A patch of exposed hydrophobic side chains poses a problem of fit: a binder has to cover the oily surface while accommodating the charges and backbone groups around it. The patch here belongs to a nuclear transport factor 2 family protein from Chryseobacterium, possibly a single domain of it. The site lies mostly on strands rich in aliphatic and aromatic residues, with lysines and acidic residues nearby.

Target sequence: MKNADTIMIKSVFADNAILQTITKSDVVKTEKLQNFLSSFSKLSKNDADEKIKFEAINIDGNLASVFTPYEFYYKGKFSHCGANSFQLVKQNNVWKIQYLIDTRRTNCNK

Starting binder, a nanobody of 113 residues: DVQLQASGGGSVQAGGSLRLSCVASQNIQSFLEIGWYRQVPGSQRERVALIFLAYIYYAGSVEGRFTISRDNAKNSIYLQMNNLKPEDSAVYYCRANSTHFYWGQGTQVTVSS

Here is the predicted structure of the unmutated complex.
């Protein structure tokens, strides 16, 4: 994520948020939030660039579902693509990620 | 119940810069997303830039030239527009999405060649 700030990134996740990735085939891997934040803090500000589109946004009260196709670039070079599926909750008048699962692939010519 | 007040439009020559401001009546993080749209006469409003959580999104036509930012303490977002082109001429609107979507008043940007 370009211009990412570690403090801001931590603030967008609910305390018990679940992060997952669907790997090749049907394997789902879960990542601990602490590990994600630690890895993210080690990146230089311009090393990662995730370009997203908003394909679907749905809101019902304090619940939101957002689906974003994405392309990821590392140091200016294409790395992979996929889609993010966000489930968000509004807590204390602030939107936070409760659940995030993504896909990753390299065959992205669409 | 949500109010958005956009300002900062004006006339500039091509290559110039402008900075738009939008003040919201509530905390920026209370919106699922907030950003800038623009409209030329006879066309639909198009998305220019958007803040969603920690993500910042730009339309391809403005990427590298425009920068969206926020100041949560002032309930504000900004659009810094550099290297302006005549095709950037439009009415610019601030828009926020929560339980409903809300639009601010437009501010005119005019770029002459």
């Amino acid at each position: 994520m370009k211009n990412a700030d570690t403090i801001m990134i931590k603030s967008v996740f609910a305390d018990n948020a679940i992060l997952q990735t669907i790997t090749k085939s049907d394997v789902v891997k879960t990542e601990k939030l602490q590990n994600f934040l630690s890895s993210f803090s080690k990146l230089s500000k311009n090393d990662a660039d995730e370009k997203i589109k908003f394909e679907a946004i749905n809101i019902d009260g304090n619940l939101a579902s957002v689906f974003t196709p994405y392309e990821f670039y590392y140091k200016g070079k294409f790395s992979h693509c996929g889609a993010n599926s966000f489930q968000l909750v509004k807590q204390n008048n602030v939107w936070k990620i409760q659940y995030l699962i993504d896909t990753r692939r390299t065959n992205c010519n669409k | 119940d949500v109010q958005l007040q956009a300002s900062g439009g004006g006339s500039v020559q091509a290559g110039g810069s402008l900075r738009l401001s939008c003040v919201a009546s509530q905390n920026i993080q209370s919106f699922l997303e907030i950003g800038w749209y623009r409209q030329v006469p006879g066309s639909q409003r198009e998305r220019v830039a958007l803040i969603f959580l920690a993500y910042i999104y730009y339309a391809g036509s403005v990427e590298g030239r425009f920068t969206i930012s926020r100041d949560n303490a002032k309930n504000s977002i900004y659009l810094q527009m550099n290297n302006l082109k005549p095709e950037d001429s439009a009415v610019y609107y601030c828009r926020a999405n929560s339980t409903h979507f809300y639009w601010g008043q437009g501010t005119q940007v005019t770029v002459s060649s």

Every structure and every verdict on binding here comes from computer prediction, with nothing measured. Residues are numbered sequentially along each chain, without an antibody numbering scheme.

The starting model reaches the site mainly through CDR1 and CDR2, with smaller contacts from CDR3 and the framework. Each variant is compared with the parent sequence, meaning the best design up to that point.

What happens when Phe52Leu and Leu53Phe swap two neighboring side chains in the binder's CDR2?

Result: The variant ranks lower and is set aside. Leu52 keeps the target's Phe54 and Val66 and adds Ile57, but loses Phe86 and Leu88. Phe53 leaves the target's Val12 and Phe86 and picks up Trp95 and Lys96, while the binder's Gln29 loses its contacts. Placement seems to matter as well as hydrophobicity, though neither change can be blamed alone.

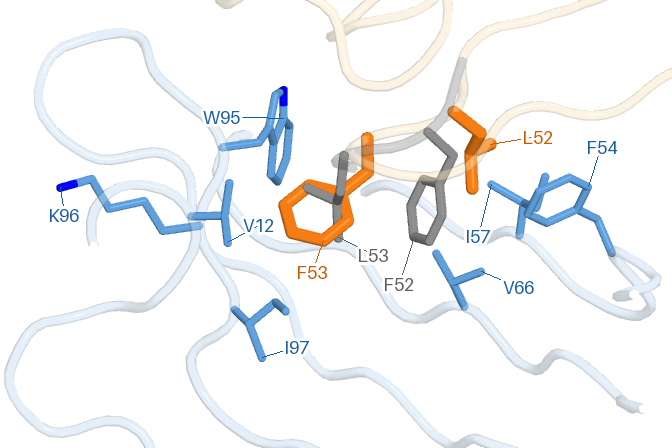
Phe52Leu and Leu53Phe near the target's Val12, Phe54, Val66 and Trp95, with old side chains gray, new ones orange and target residues blue. Only one of the repeated predictions is pictured each time, with dashes for its possible hydrogen bonds; the text goes by what most predictions agree on, which may be fewer bonds.

How does Ser98Met fare in CDR3?

Result: The ranking is essentially unchanged, so serine stays. Its hydroxyl hydrogen-bonds to the target's Lys90, whereas methionine only grazes Lys90 and Ile59. The binder's Tyr55 also loses several contacts, yet these losses carry no evident cost.

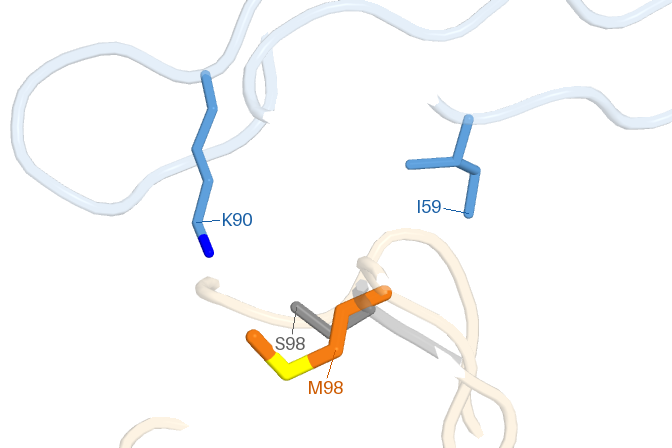
Ser98Met beside the target's Ile59 and Lys90.

What does the calculation make of Gln29Trp in CDR1?

Result: The change is predicted to be tolerated, but is not kept. Gln29 rests against the target's Val94 and forms a backbone-to-backbone hydrogen bond with Trp95. Tryptophan retains Val94 and reaches Met8 but loses that bond, so the gain and loss may cancel.

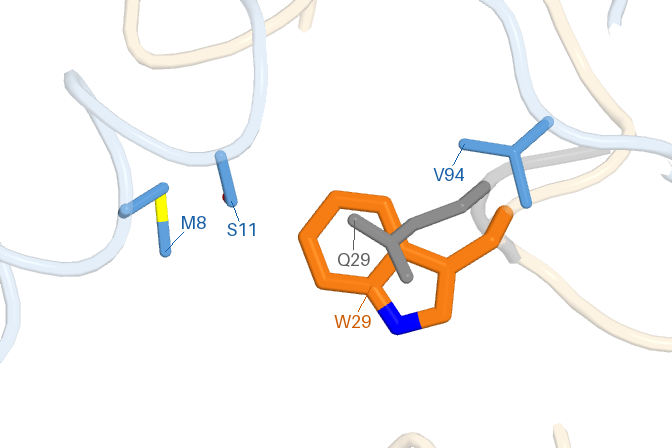
Gln29Trp with the target's Met8, Ser11 and Val94.

What follows from Leu32Arg, also in CDR1?

Result: This variant ranks far worse and is dropped. Leu32 nestles among the target's Ile59, Ala64, Val66, Leu88 and Trp95. With arginine, the complex can no longer be modelled reliably. A likely explanation is that the long, charged side chain gives up water in this oily pocket and finds no counter-charge.

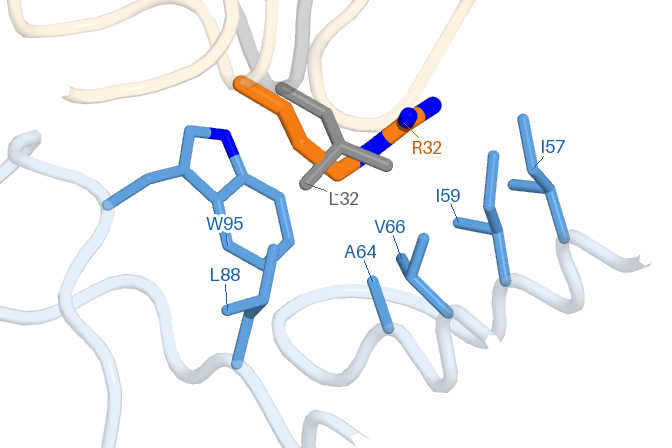
Leu32Arg and the target's Ile59, Ala64, Val66, Leu88 and Trp95.

How does Tyr57Asn in CDR2 compare?

Result: It is favored by the calculation, and Asn57 enters the parent sequence. Tyrosine simply lies against the target's Phe54. Asparagine keeps that contact and adds a hydrogen bond to the backbone of the target's Ile52. Satisfying a backbone polar group plausibly explains the gain, which comes even though the binder's Arg70 loses contact with the target's Met8.

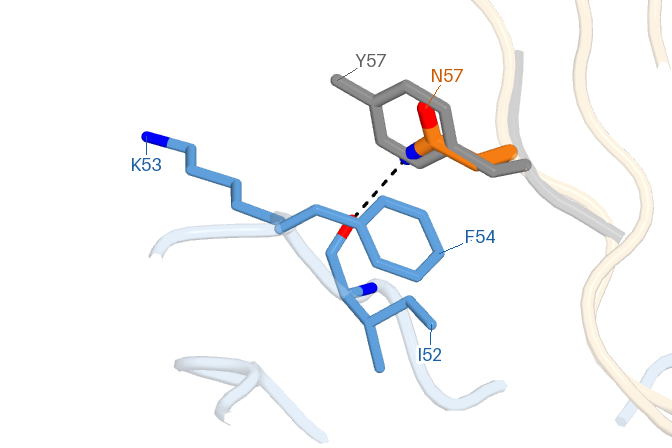
Tyr57Asn alongside the target's Ile52, Lys53 and Phe54.

What is the effect of Tyr55Trp in the same loop?

Result: The variant ranks level with the parent sequence and is not adopted. Both rings contact the target's Met1, Ile52 and Phe86 and hydrogen-bond to Glu50. The larger indole also reaches the target's Ile97, while the binder's Leu53 trades Phe86 for Trp95 on the target. Either ring seems to serve, offering a flat face and a hydrogen-bond donor.

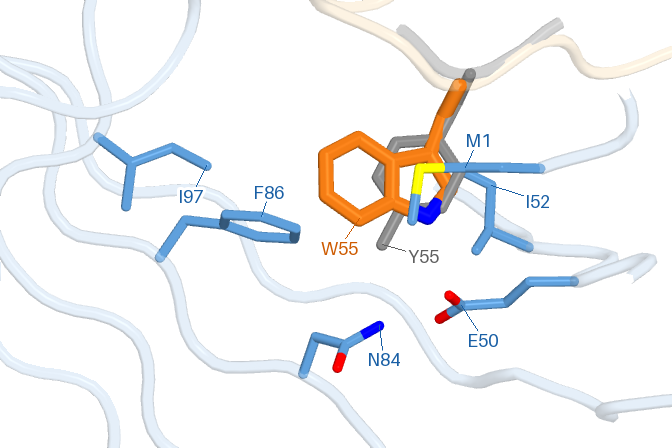
Tyr55Trp among the target's Met1, Glu50, Ile52, Phe86 and Ile97.

Where does Ser98Gly land?

Result: It ranks neither higher nor lower, and serine remains. Glycine gives up the hydrogen bond to the target's Lys90 and only brushes Ile59, and the binder's Asn57 slips off the target's Phe54. Together with the methionine variant, this suggests that serine's bond contributes little.

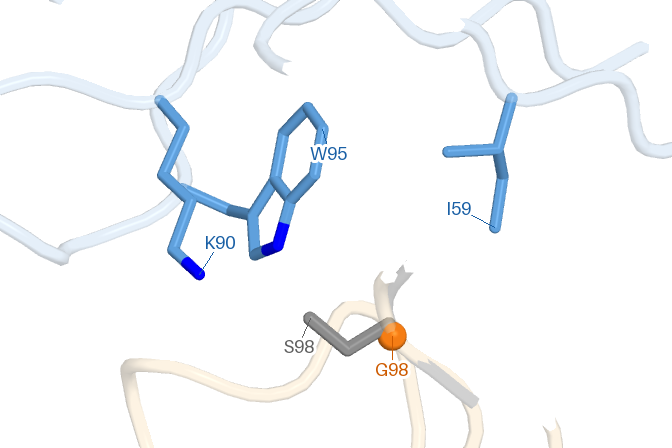
Ser98Gly near the target's Ile59, Lys90 and Trp95.

What about Ser30Ala in CDR1?

Result: Alanine is predicted to be tolerated, with no advantage, so Ser30 stays. Both residues touch the target's Asn93 and hydrogen-bond to Trp95 through the backbone, and the alanine model also shows a backbone bond to Lys90. These bonds need no hydroxyl, which probably explains the indifference.

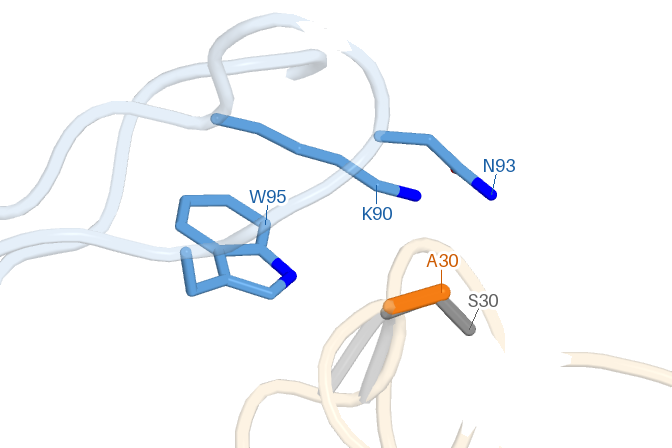
Ser30Ala with the target's Lys90, Asn93 and Trp95.

How is Gln29Arg received?

Result: The ranking holds steady, and glutamine is retained. Arginine preserves the contact with the target's Val94 and the backbone bond to Trp95, and adds hydrogen bonds to Ser11, including its backbone. Such bonds at the rim may be worth little more than the bonds to water they replace.

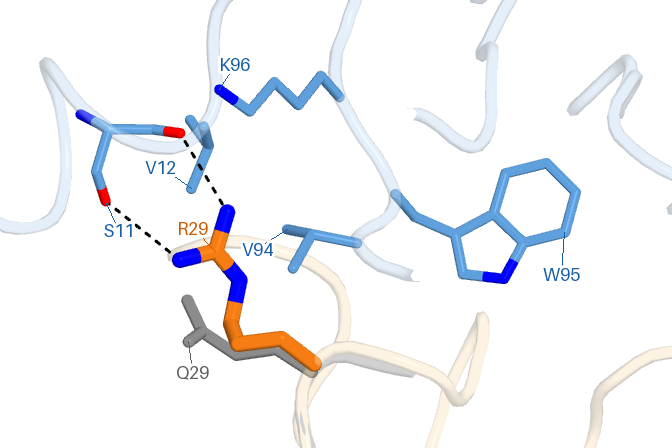
Gln29Arg near the target's Ser11, Val94 and Trp95.

What happens when Tyr55Trp is combined with Ser98Asp?

Result: The pair ranks higher, and both changes are carried forward. Trp55 makes the same contacts as it did alone, again with the binder's Leu53 shifting from the target's Phe86 to Trp95. Asp98 replaces serine's hydrogen bond to the target's Lys90 with a salt bridge, and also hydrogen-bonds to Trp95. Since Tyr55Trp alone was neutral, the charge pairing is a plausible source of the gain. Ser98Asp is never tested separately, however, and the two may act together.

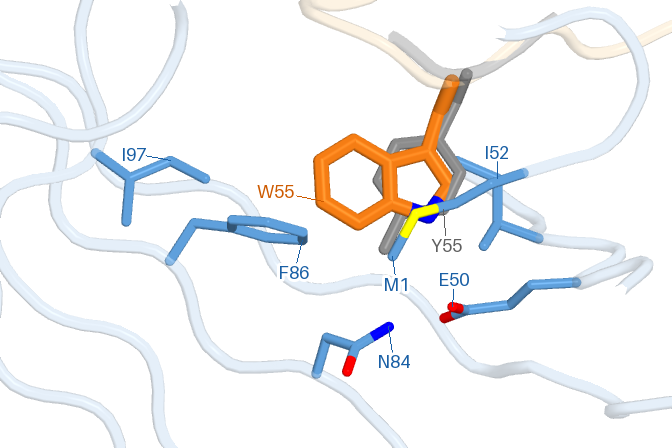
Tyr55Trp, one of the two changes, with the target's Met1, Glu50, Ile52, Phe86 and Ile97.

What does Phe52Pro do in CDR2?

Result: It is predicted to be severely damaging and is discarded. The binder's Phe52 lies against the target's Phe54, Val66, Phe86 and Leu88, and the proline variant yields no trustworthy complex. Proline removes the aromatic ring and constrains the backbone, and either could be responsible.

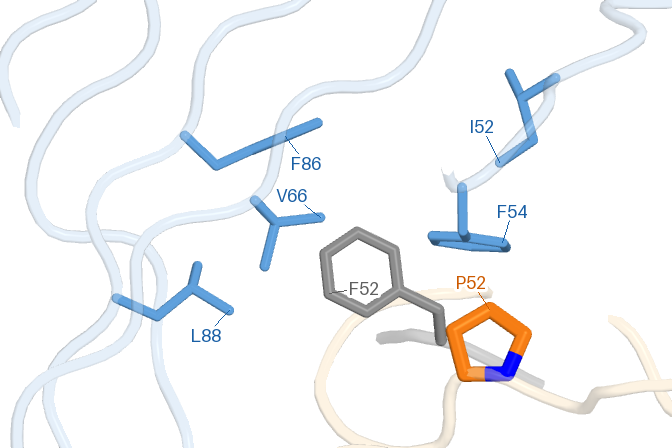
Phe52Pro and the target's Ile52, Phe54, Val66, Phe86 and Leu88.

And Phe52Tyr?

Result: Tyrosine is disfavored by the calculation, so phenylalanine stays. Both touch the target's Phe54, Val66, Phe86 and Leu88, so the contacts alone do not explain the drop. One possibility is that the added hydroxyl sits in nonpolar surroundings without a hydrogen-bond partner.

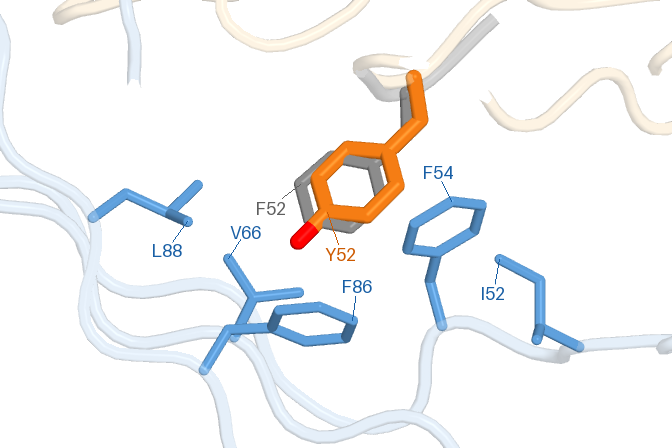
Phe52Tyr amid the target's Ile52, Phe54, Val66, Phe86 and Leu88.

How does the binder respond to Trp55Arg?

Result: The variant ranks worse, and Trp55 remains. Arginine turns the hydrogen bond with the target's Glu50 into a salt bridge and still touches Ile52 and Phe86, but loses Met1 and Ile97. The binder's Gln29 also lets go of the target's Val94 and Trp95. Charge pairing apparently cannot replace a broad aromatic face here.

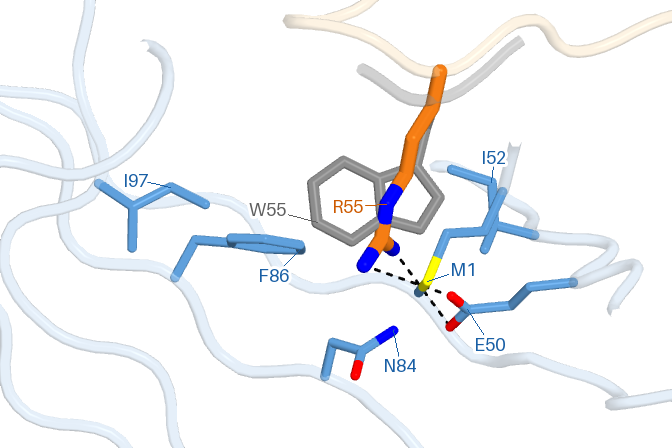
Trp55Arg with the target's Met1, Glu50, Ile52, Phe86 and Ile97.

What comes of Asn97Phe in CDR3?

Result: The change is predicted to be advantageous and joins the parent sequence. Asparagine only skims the target's Ile57 and Ile59, whereas phenylalanine settles against Ile59, probably shielding more hydrophobic surface from water. The binder's Leu53 also regains the target's Phe86, and Asp98 presses against the target's Trp95. The gain comes despite the binder's Glu63 now lying near a like charge, the target's Asp49.

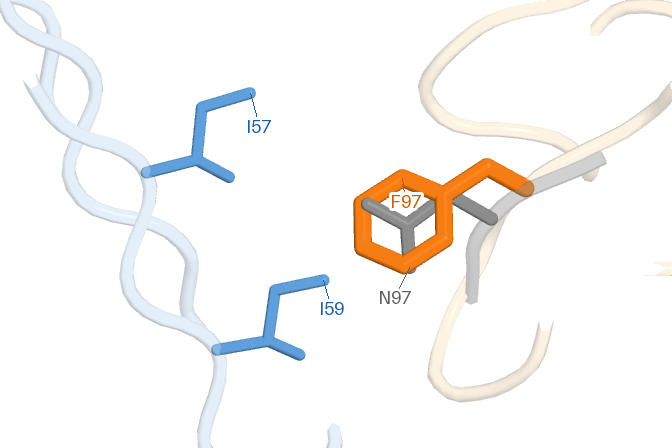
Asn97Phe beside the target's Ile57 and Ile59.

Where does Phe52Met rank?

Result: It ranks much lower and is rejected. Methionine holds the target's Phe54 and Val66 but loses Phe86 and Leu88. The binder's Leu53 also loses Phe86, and Asp98 no longer lies against the target's Trp95. As leucine hinted earlier, a nonpolar chain seems unable to span this pocket as the phenyl ring does.

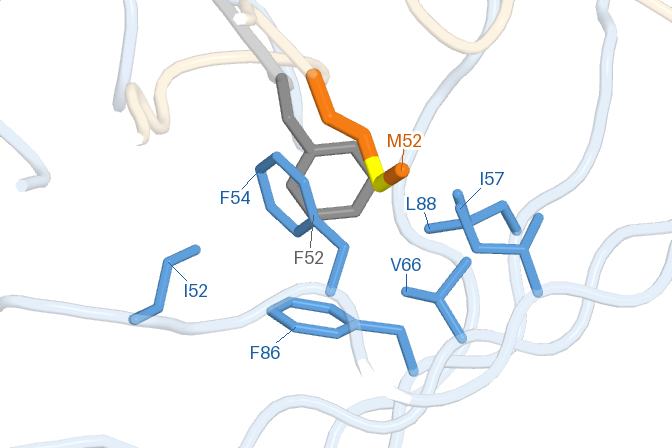
Phe52Met and the target's Phe54, Ile57, Val66, Phe86 and Leu88.

What is the effect of Glu33Gln in CDR1?

Result: Glutamine ranks better and is carried forward. Both residues make only glancing contact with the target's Phe54 and Ile57, so the contacts offer no explanation. A neutral amide may be easier than a carboxylate to hold beside a hydrophobic surface.

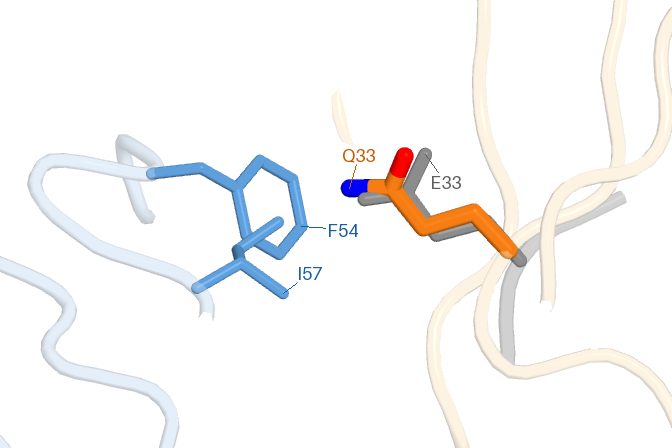
Glu33Gln near the target's Phe54 and Ile57.

How does Phe97Thr fare in CDR3?

Result: Threonine is disfavored, and Phe97 stays. In the parent sequence the ring now covers the target's Ile57 and Ile59, while threonine hardly reaches Ile59. Like the original asparagine, it is probably too small and polar to cover them.

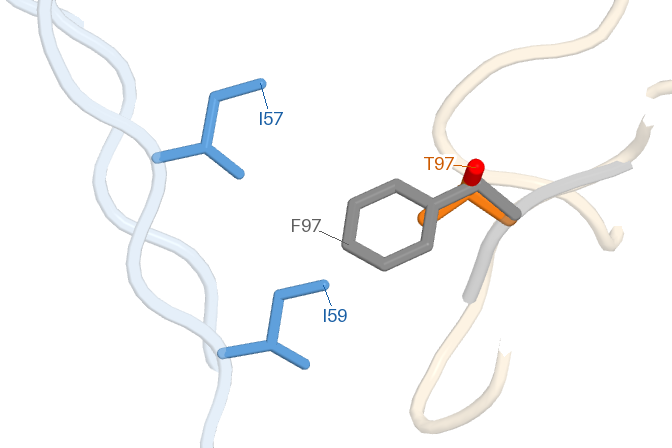
Phe97Thr beside the target's Ile57 and Ile59.

The best design overall is the Glu33Gln variant, which also carries Tyr55Trp, Tyr57Asn, Asn97Phe and Ser98Asp. It ranks far higher than the starting nanobody, and its interface is predicted with confidence.

Final sequence: DVQLQASGGGSVQAGGSLRLSCVASQNIQSFLQIGWYRQVPGSQRERVALIFLAWINYAGSVEGRFTISRDNAKNSIYLQMNNLKPEDSAVYYCRAFDTHFYWGQGTQVTVSS

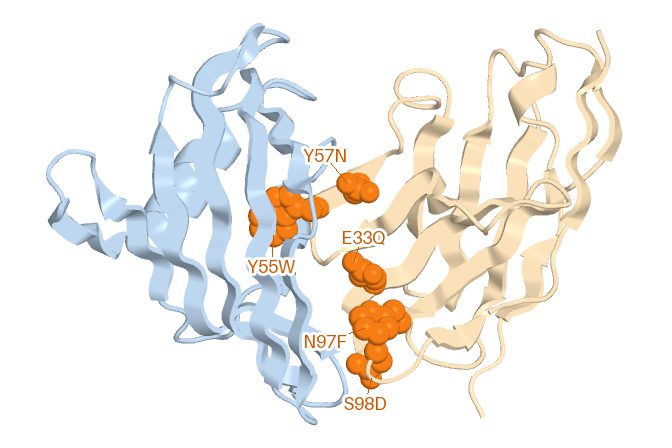
The whole final complex, with the target pale blue, the binder pale orange and side chains that differ from the start as orange spheres.

The predictions favor a binder with a closely fitted hydrophobic center. Its Leu32 sits against the target's Ile59, Ala64, Val66 and Trp95, and its Phe52 spans the target's Phe54, Val66, Phe86 and Leu88. The binder's Leu53 extends this cover toward the target's Val12 and Ile97, though it is never changed alone. Binder position 55 suits an aromatic ring that can donate a hydrogen bond to the target's Glu50, and position 97 suits a large nonpolar side chain over the target's Ile57 and Ile59.

Around that center, the calculation prefers specific polar residues on the binder: Asn57 to bond with the backbone of the target's Ile52, neutral Gln33 and, at least alongside Trp55, Asp98 facing the target's Lys90. Binder positions 29 and 30 accept the alternatives tried, probably because their hydrogen bonds mostly use the backbone.

The predictions argue against arginine at binder position 32 or 55, a small polar residue at 97, and every tested replacement for Phe52, even tyrosine. Extra hydrogen bonds or a salt bridge do not by themselves raise the ranking, and the favored designs place their polar groups while keeping the hydrophobic patch covered.